# Design review: an antibody Fv against a Leviviricetes coat protein

The starting design was an antibody Fv that sat over an exposed loop of its target, a coat protein from Leviviricetes. All structures and binding outcomes described here were computed, and none was measured.

Target sequence: MLGDLTLNTLTFVKTEADSQTGSKWKETSRGVNLPENLTLRSQPYVDSKTKKSGIQTQLFLERIVTLADTTLGGPSASLVVRVPSDSGVVASDVASLITRLVNLLHGTSNTLGLDLKDEIFNDGQK

Starting design: VH: QVQLQESGPGLVAPSQSLSITCTVSGFSLTDYGVNWVRQPPGKGLEWLGMIWSDGDTLYNSALKSRLSISKDNSKSQVFLKMNSLHTDDTARYYCARSQYDSMAYWGQGTTVTVSS VL: DIVLTQSPASLSASVGETVTITCRASGNISIYLAWYQQKQGKSPQLLVYYADKLADGVPSRFSGSGSGTQYSLKINSLQPDDFGSYYCQHSRYGITFGGGTKLEIK

In silico complex, binder last:
């Protein structure tokens, strides 16, 4: 059971608005009106191809900022992981996929020597 | 035009519960959070809690066990409930809309007296 | 919880004077500090947000400053309408008001 989280030195406080479908956290170091909102949801799924059941887990993070029209909104990102409930799928299979996706995006130490987060999402490089 | 108006019971006995309604107009509760603030006679402002536009809440830690804030977006209403009243809870109660990490729009407030 | 300490608790000044009210936070609140004016029998009115931004309709003789743990509200050329109570409020990690400053005109 996850409690409060620390992500990149920022404290995400677990909120009482937790739903039956998951957990929520708020980070309020930029003021309580402009939080970052973190959501974790897990739910069953059935693979449409194999018809095997499993668990789908979504992490969702958004940052609330003041938009130019003075309303609130902002960027968001999610990670969705689907894990079949099958004896052929082990924990290291799942961990390896997540690690490779993160490493693709992280820093200039990847195989291409590029900071792909900036190149793809800020600069539009494909 | 942004407006907020509080409606409460006026007089309440100790140990009972307080319910106050904040009716808003000129904005949507899905776009802005709302705060509750009280002021005892002759004293300063005390923040009680808030409800974000997404329905999450945050409370004054000293009062959290007695407070509940909820809303009905379709009726443009925010609700404050406080249990186990003391005479020290006698105050003017305000609702105020969040903006710029502050409270730019306030209701007139409603006075609640807790007395036997 | 972050505590805001306002000083002075009360202040008397003459019309035309310049006054400064201070607000000290028990922890770093960056720029997330607001100032309010409350006249007798009225709702509070926002003067300053984000430490130094004037709210709409507030006269330019009001100004806020500060960051981190130390903040000030300055009122130049006091007018008769400026007397009342002044509150600071932070909004980092939570929301708290200072204890208030009562400004009385001599």
């Amino acid at each position: 059971m996850l409690g409060d989280l620390t992500l990149n030195t920022l404290t995400f406080v677990k909120t009482e608005a937790d739903s039956q479908t998951g957990s929520k956290w708020k980070e309020t170091s930029r003021g309580v009106n402009l939080p970052e909102n973190l959501t974790l949801r897990s739910q069953p799924y059935v693979d449409s191809k194999t018809k095997k059941s499993g668990i789908q887990t979504q992490l969702f993070l958004e940052r609330i900022v003041t938009l130019a029209d003075t309303t609130l909104g902002g960027p968001s990102a999610s990670l969705v992981v689907r894990v079949p409930s099958d004896s052929g799928v082990v924990a290291s299979d799942v961990a390896s996929l997540i690690t490779r996706l993160v490493n693709l995006l992280h820093g200039t130490s990847n195989t291409l020597g590029l900071d792909l987060k900036d190149e793809i999402f800020n600069d539009g490089q494909k | 035009q942004v407006q907020l108006q509080e409606s409460g019971p006026g007089l309440v006995a100790p140990s009972q519960s307080l319910s106050i309604t904040c009716t808003v107009s000129g904005f949507s509760l899905t776009d802005y959070g709302v705060n509750w603030v009280r002021q005892p006679p002759g004293k300063g402002l005390e923040w009680l809690g808030m409800i974000w536009s997404d329905g999450d809440t945050l409370y004054n830690s000293a009062l959290k066990s007695r407070l509940s804030i909820s809303k009905d977006n379709s009726k443009s209403q925010v609700f404050l409930k406080m249990n186990s009243l003391h005479t020290d809870d006698t105050a003017r109660y305000y609702c105020a809309r969040s903006q710029y990490d502050s409270m730019a729009y306030w209701g007139q407030g409603t006075t609640v007296t807790v007395s036997s | 919880d972050i505590v805001l300490t306002q000083s002075p608790a009360s202040l008397s000044a003459s019309v035309g004077e310049t006054v400064t009210i201070t607000c000290r936070a028990s922890g770093n609140i960056s720029i997330y500090l607001a100032w309010y004016q409350q006249k007798q029998g009225k709702s509070p009115q926002l003067l300053v947000y984000y430490a130094d931004k004037l709210a709409d309709g507030v006269p330019s003789r009001f100004s806020g400053s500060g960051s981190g743990t130390q903040y000030s509200l300055k009122i130049n050329s006091l007018q008769p309408d400026d007397f009342g109570s002044y509150y600071c409020q932070h909004s980092r990690y939570g929301i708290t008001f200072g204890g208030g400053t009562k400004l009385e005109i001599k």

Residues are numbered sequentially along each chain, not by an antibody scheme.

The target loop ran from Thr28 to Leu34. Its Val32 lay among heavy-chain Met50 and Trp52 and light-chain Ile95, while heavy-chain Ser98 and Asp101 hydrogen-bonded to its Asn33. Light-chain Tyr32, Ser91, Arg92 and Tyr93 bonded to the loop's backbone. On the adjoining strand, target Lys26 formed salt bridges with heavy-chain Asp54 and Asp56.

Each mutant was built on and compared with the reference, the best design up to that point, beginning with the starting design.

## 1. Heavy-chain W52Q / light-chain G94R

Heavy-chain W52Q with light-chain G94R was predicted to diminish binding sharply. In CDR-H2, Trp52 had rested against target Lys26 and Val32 and hydrogen-bonded to the Val32 backbone; in CDR-L3, Gly94 had only grazed Val32. The mutant could not be placed reliably, so its contacts are unknown. Losing a broad aromatic surface or crowding the loop with arginine could each be responsible.

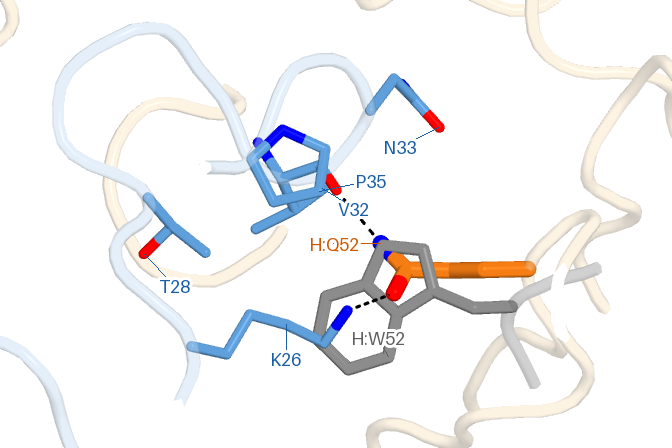
Heavy-chain W52Q beside target Lys26, Thr28, Val32, Asn33 and Pro35, with the old side chain gray, the new one orange and target residues blue. These views use one predicted model apiece and draw its polar contacts as dashes; the discussion ignores those that don't recur across predictions.

## 2. Heavy-chain D56E / light-chain R92L

With heavy-chain D56E and light-chain R92L, computed binding went down steeply. Asp56 had lain against target Lys26 and paired with its charge, and Arg92 had touched target Ser29 and bonded to its backbone. No dependable pose emerged. Glutamate keeps the charge but extends its reach, and leucine has no side-chain hydrogen-bond donor, so either might have disturbed the fit.

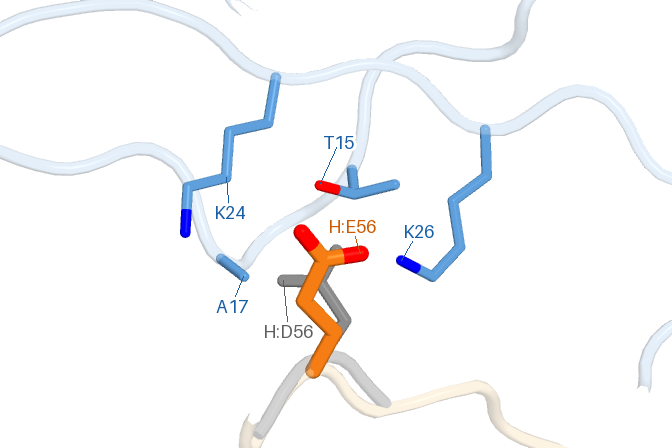
Heavy-chain D56E, laid onto the earlier design's pose, with target Thr15, Ala17, Lys24 and Lys26.

## 3. Heavy-chain D31S

Heavy-chain D31S left predicted binding essentially unchanged, and the reference stood. Aspartate and serine alike only brushed target Leu72 from CDR-H1, suggesting that this peripheral position contributed little. A hydrogen bond from the heavy-chain Asp101 backbone to target Asn33 disappeared without evident cost.

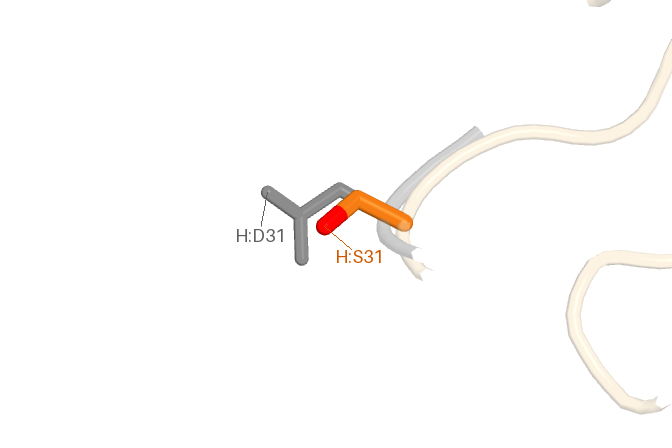
Heavy-chain D31S, with no target residue close enough to be drawn.

## 4. Heavy-chain D54E

Heavy-chain D54E was predicted to diminish binding. Glu54 kept the salt bridge to target Lys26 and added a hydrogen bond to target Asn37, so the contacts do not explain the decline. A longer, more flexible side chain may simply cost more to hold in place.

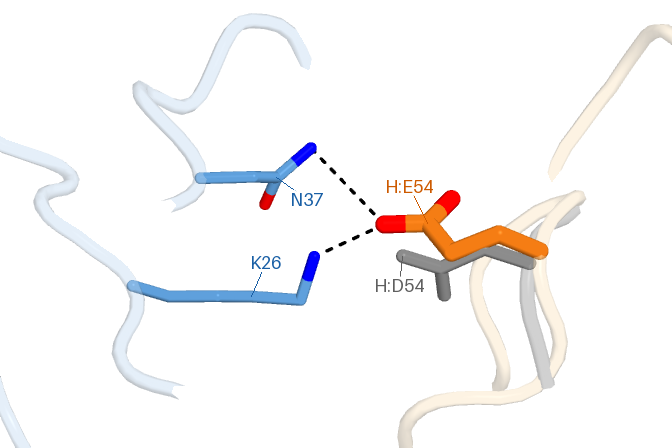
Heavy-chain D54E with target Lys26 and Asn37.

## 5. Light-chain Y93Q

Light-chain Y93Q sent computed binding far down. Tyr93 had lain against target Thr28 and Ser29, with a backbone-to-backbone hydrogen bond to Thr28. Glutamine could in principle keep that bond, yet the mutant's position on the target was unresolved. Because this mutation stood alone, it points to the tyrosine side chain, whose ring probably steadied this end of the target loop.

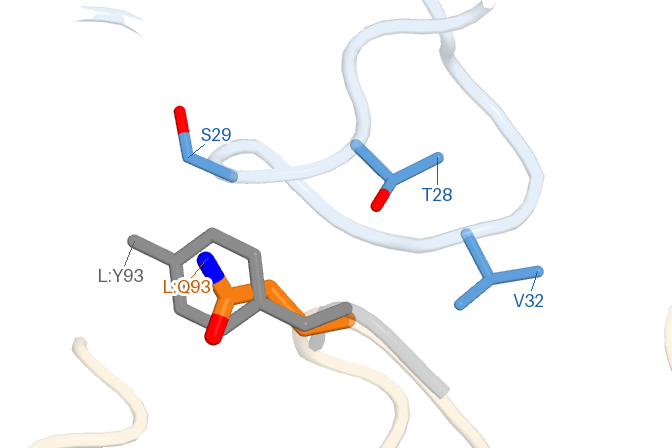
Light-chain Y93Q with target Thr28, Ser29 and Val32.

## 6. Heavy-chain W52E

After heavy-chain W52E, computed binding dropped heavily, and no trustworthy pose remained. Glutamate might seem a good partner for target Lys26, but it cannot replace the indole's nonpolar surface against Lys26 and Val32, or donate a hydrogen bond to the Val32 backbone. This isolated change, consistent with the earlier glutamine mutant, suggests that the site needed tryptophan's bulk and chemistry.

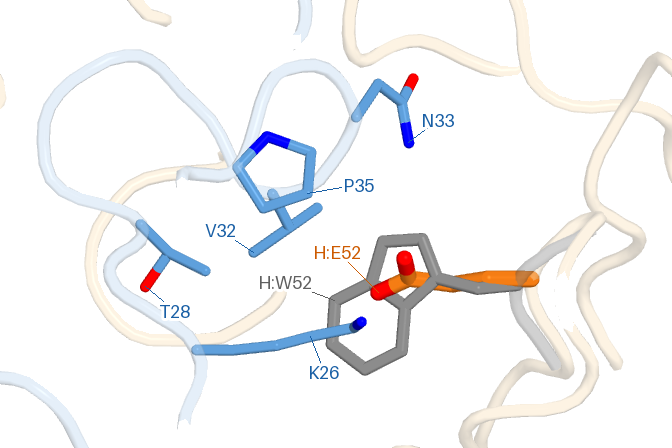
Heavy-chain W52E, laid onto the earlier design's pose, with target Lys26, Thr28, Val32, Asn33 and Pro35.

## 7. Heavy-chain D54N/D101T

Heavy-chain D54N/D101T held computed binding about level and was not carried forward. Asn54 gave up the salt bridge to target Lys26 and only skimmed target Asn37 and Glu62. In CDR-H3, Thr101 still met target Gly31 but lost the aspartate's hydrogen bonds to Val32 and Asn33. Light-chain Tyr32 also lost its bond to target Arg30 and its contact with Gly31.

New contacts may have compensated: heavy-chain Asp31 reached target Thr71 and the Leu72 backbone, and heavy-chain Tyr32 bonded to target Thr70. Neither replaced aspartate appeared indispensable in this combination.

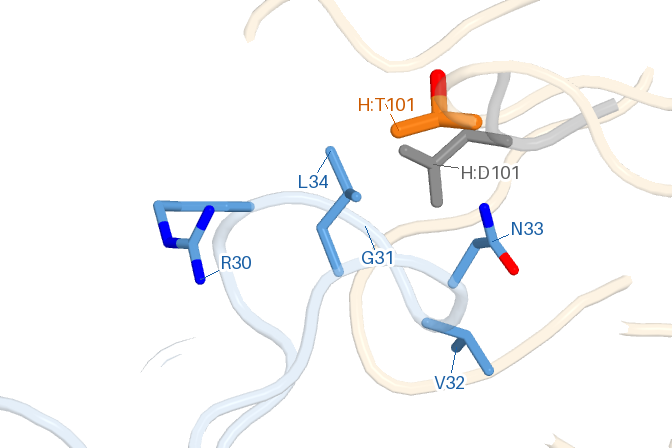
Heavy-chain D101T with target Arg30, Gly31, Val32, Asn33 and Leu34.

## 8. Heavy-chain D101N

Heavy-chain D101N was predicted to boost binding, and this mutant became the reference. Asn101 kept the aspartate's contacts with target Gly31 and Asn33 and its bonds to the backbone of Val32 and Asn33. It added a bond to the target Arg30 backbone, while light-chain Tyr32 lost its own bond there.

An amide both donates and accepts hydrogen bonds, whereas a carboxylate only accepts. That versatility, with similar size and no charge to bury, probably suited the loop's exposed backbone.

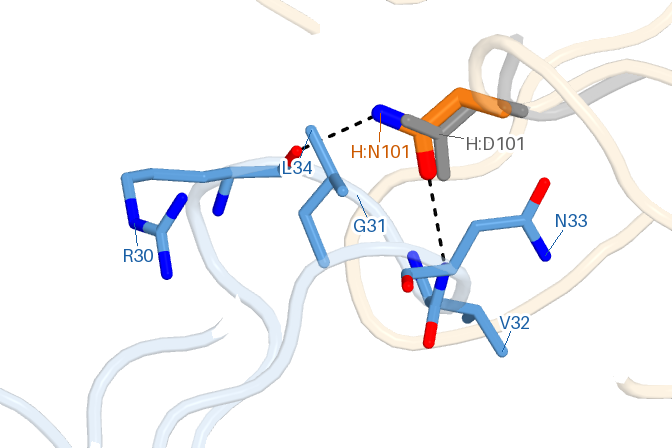
Heavy-chain D101N with target Arg30, Gly31, Val32, Asn33 and Leu34.

## 9. Heavy-chain D56G / light-chain Y93S

Combining heavy-chain D56G with light-chain Y93S was predicted to diminish binding greatly. In the new reference, Asp56 had touched target Thr15 and Lys26 and formed salt bridges to both Lys24 and Lys26; glycine made no lasting contact. Ser93 kept the backbone bond to target Thr28 but lost the ring's contact with Thr28 and Ser29. Heavy-chain Leu58 also came away from target Val32. With two anchors removed together, the cost cannot be apportioned.

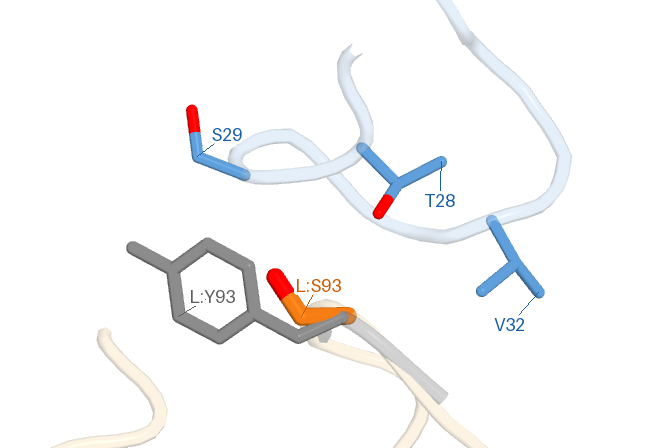
Light-chain Y93S with target Thr28, Ser29 and Val32.

## 10. Heavy-chain L58R / light-chain Y93S

For heavy-chain L58R with light-chain Y93S, computed binding went down by a wide margin. Leu58, in CDR-H2, had sat against target Val32, and Tyr93 against target Thr28 and Ser29. The mutant's pose was too uncertain to interpret. A charge beside valine is plausibly unfavorable, but losing the tyrosine might have been enough.

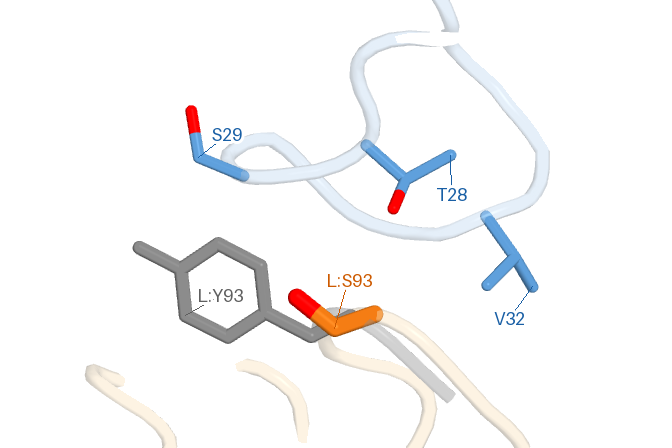
Light-chain Y93S with target Thr28, Ser29 and Val32.

## 11. Heavy-chain S98M/M103F

Heavy-chain S98M/M103F raised computed binding, and both mutations joined D101N in the reference. Within CDR-H3, Met98 traded serine's hydrogen bond to target Asn33 for close contact with Val32 and Asn33. Position 103 had no persistent target contact as either methionine or phenylalanine.

Elsewhere in the heavy chain, Tyr32 settled against target Leu72 and Gln99 bonded to the target Thr70 backbone. Leu58 left target Val32, and the backbones of Asn101 and Ser102 lost their bonds to target Asn33. Met98 may have enclosed the valine better, and Phe103 may have reshaped CDR-H3 from within, but neither was tested alone.

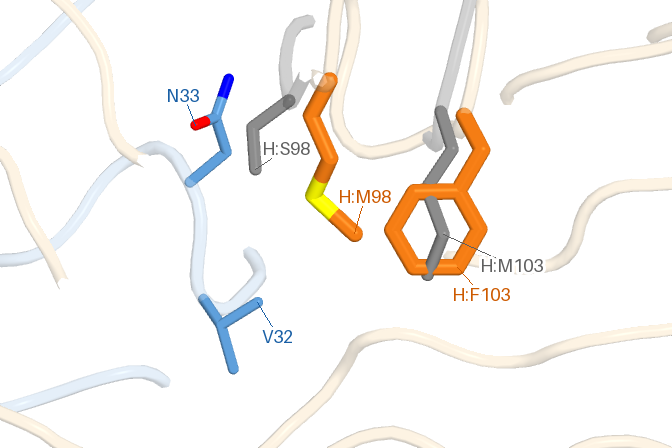
Heavy-chain S98M/M103F with target Val32 and Asn33.

## 12. Heavy-chain Y32W/N101Y

Heavy-chain Y32W/N101Y brought a large fall in computed binding. Trp32 added target Thr71 to the existing Leu72 contact. Tyr101 lay against target Arg30, Gly31 and Leu34 but made none of asparagine's hydrogen bonds to the loop backbone.

Heavy-chain Gln99 and Tyr100 lost their contacts with target Thr70 and Thr66, respectively, and light-chain Tyr32 left target Gly31. Since a mutant carrying the small Thr101 had tolerated losing hydrogen bonds, added bulk seems the likelier problem, though either ring could have contributed.

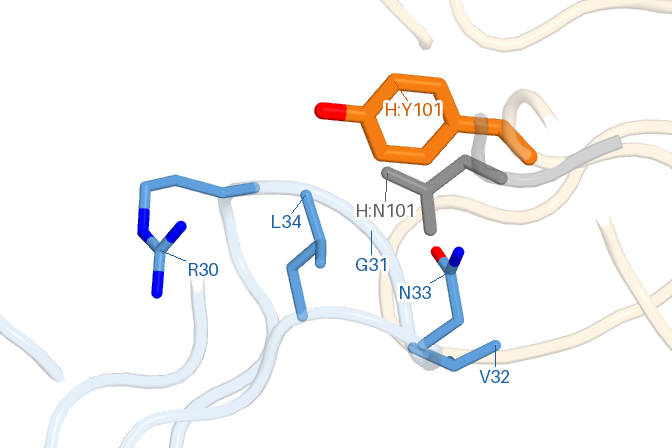
Heavy-chain N101Y with target Arg30, Gly31, Val32, Asn33 and Leu34.

## 13. Light-chain R92G/Y93S

Light-chain R92G/Y93S was predicted to diminish binding severely. Gly92 gave up the arginine's hold on target Ser29 and instead made a backbone bond to target Val32. Ser93 lost the backbone bond to target Thr28 and scarcely reached Thr28 or Val32.

Heavy-chain Trp52 gained contact with target Thr28, but heavy-chain Asn101 lay less closely against target Asn33, and light-chain Tyr32 left target Gly31. Removing two large side chains from CDR-L3 probably left the target loop poorly supported.

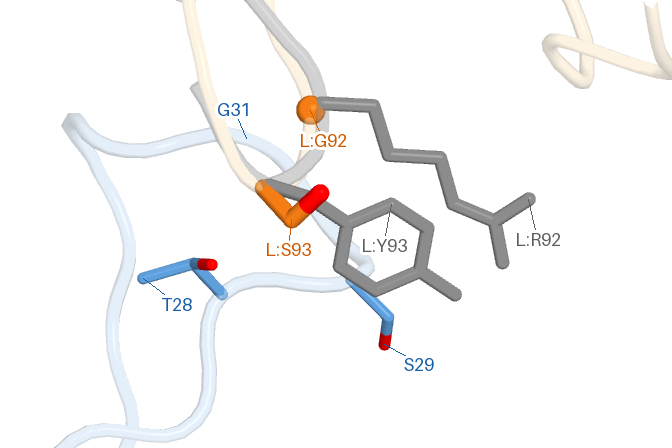
Light-chain R92G/Y93S with target Thr28, Ser29 and Gly31.

## 14. Light-chain S91N/Y93P

With light-chain S91N/Y93P, computed binding declined steeply. Asn91 preserved serine's backbone bond to target Val32. Pro93 still bonded to target Thr28 through its own backbone, but lacked the tyrosine's contact with Thr28 and Ser29. Heavy-chain Asn101 again loosened against target Asn33, and light-chain Tyr32 left target Gly31. Backbone bonds alone were apparently insufficient, although the effect of Asn91 was not isolated.

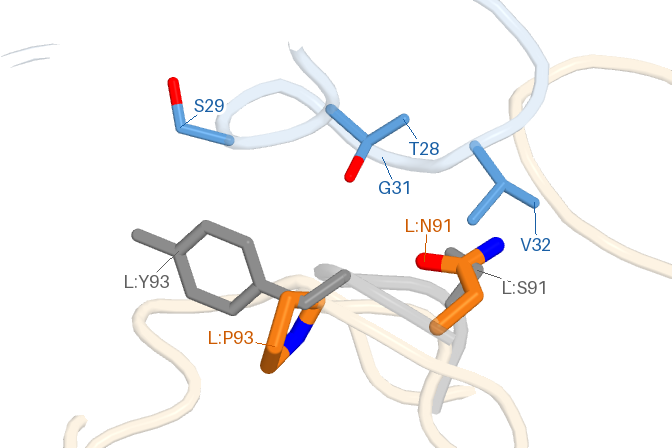
Light-chain S91N/Y93P with target Thr28, Ser29, Gly31 and Val32.

## The best design and what the target favors

The best design was mutant 11, carrying heavy-chain S98M/D101N/M103F with an unchanged light chain. It was predicted to bind far better than the starting design, with moderate confidence in the modelled interface.

Final design: VH: QVQLQESGPGLVAPSQSLSITCTVSGFSLTDYGVNWVRQPPGKGLEWLGMIWSDGDTLYNSALKSRLSISKDNSKSQVFLKMNSLHTDDTARYYCARMQYNSFAYWGQGTTVTVSS VL: DIVLTQSPASLSASVGETVTITCRASGNISIYLAWYQQKQGKSPQLLVYYADKLADGVPSRFSGSGSGTQYSLKINSLQPDDFGSYYCQHSRYGITFGGGTKLEIK

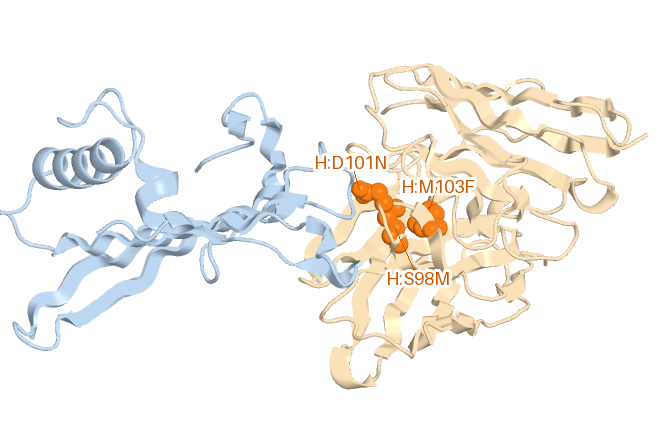
The whole final complex, with the target pale blue, the binder pale orange and side chains that differ from the start as orange spheres.

The predictions favored nonpolar surroundings for target Val32, supplied by heavy-chain Met50, Trp52 and Met98 and light-chain Ile95, with Met98 supported only in combination with Phe103. They favored a compact, neutral amide at heavy-chain 101 to bond with the backbone of target Arg30, Val32 and Asn33. At target Thr28 and Ser29, they favored light-chain Tyr93, since every mutant lacking it fared much worse. Its neighbor Arg92 is worth keeping, though it was never changed alone.

Short acidic side chains at heavy-chain 54 and 56 suited target Lys24 and Lys26, although the charge at 54 could be lost in one combination. Heavy-chain 31 tolerated serine. The predictions argued against replacing heavy-chain Trp52 with a polar residue, removing the ring at light-chain 93, lengthening heavy-chain Asp54 to glutamate, or enlarging heavy-chain 32 and 101 together.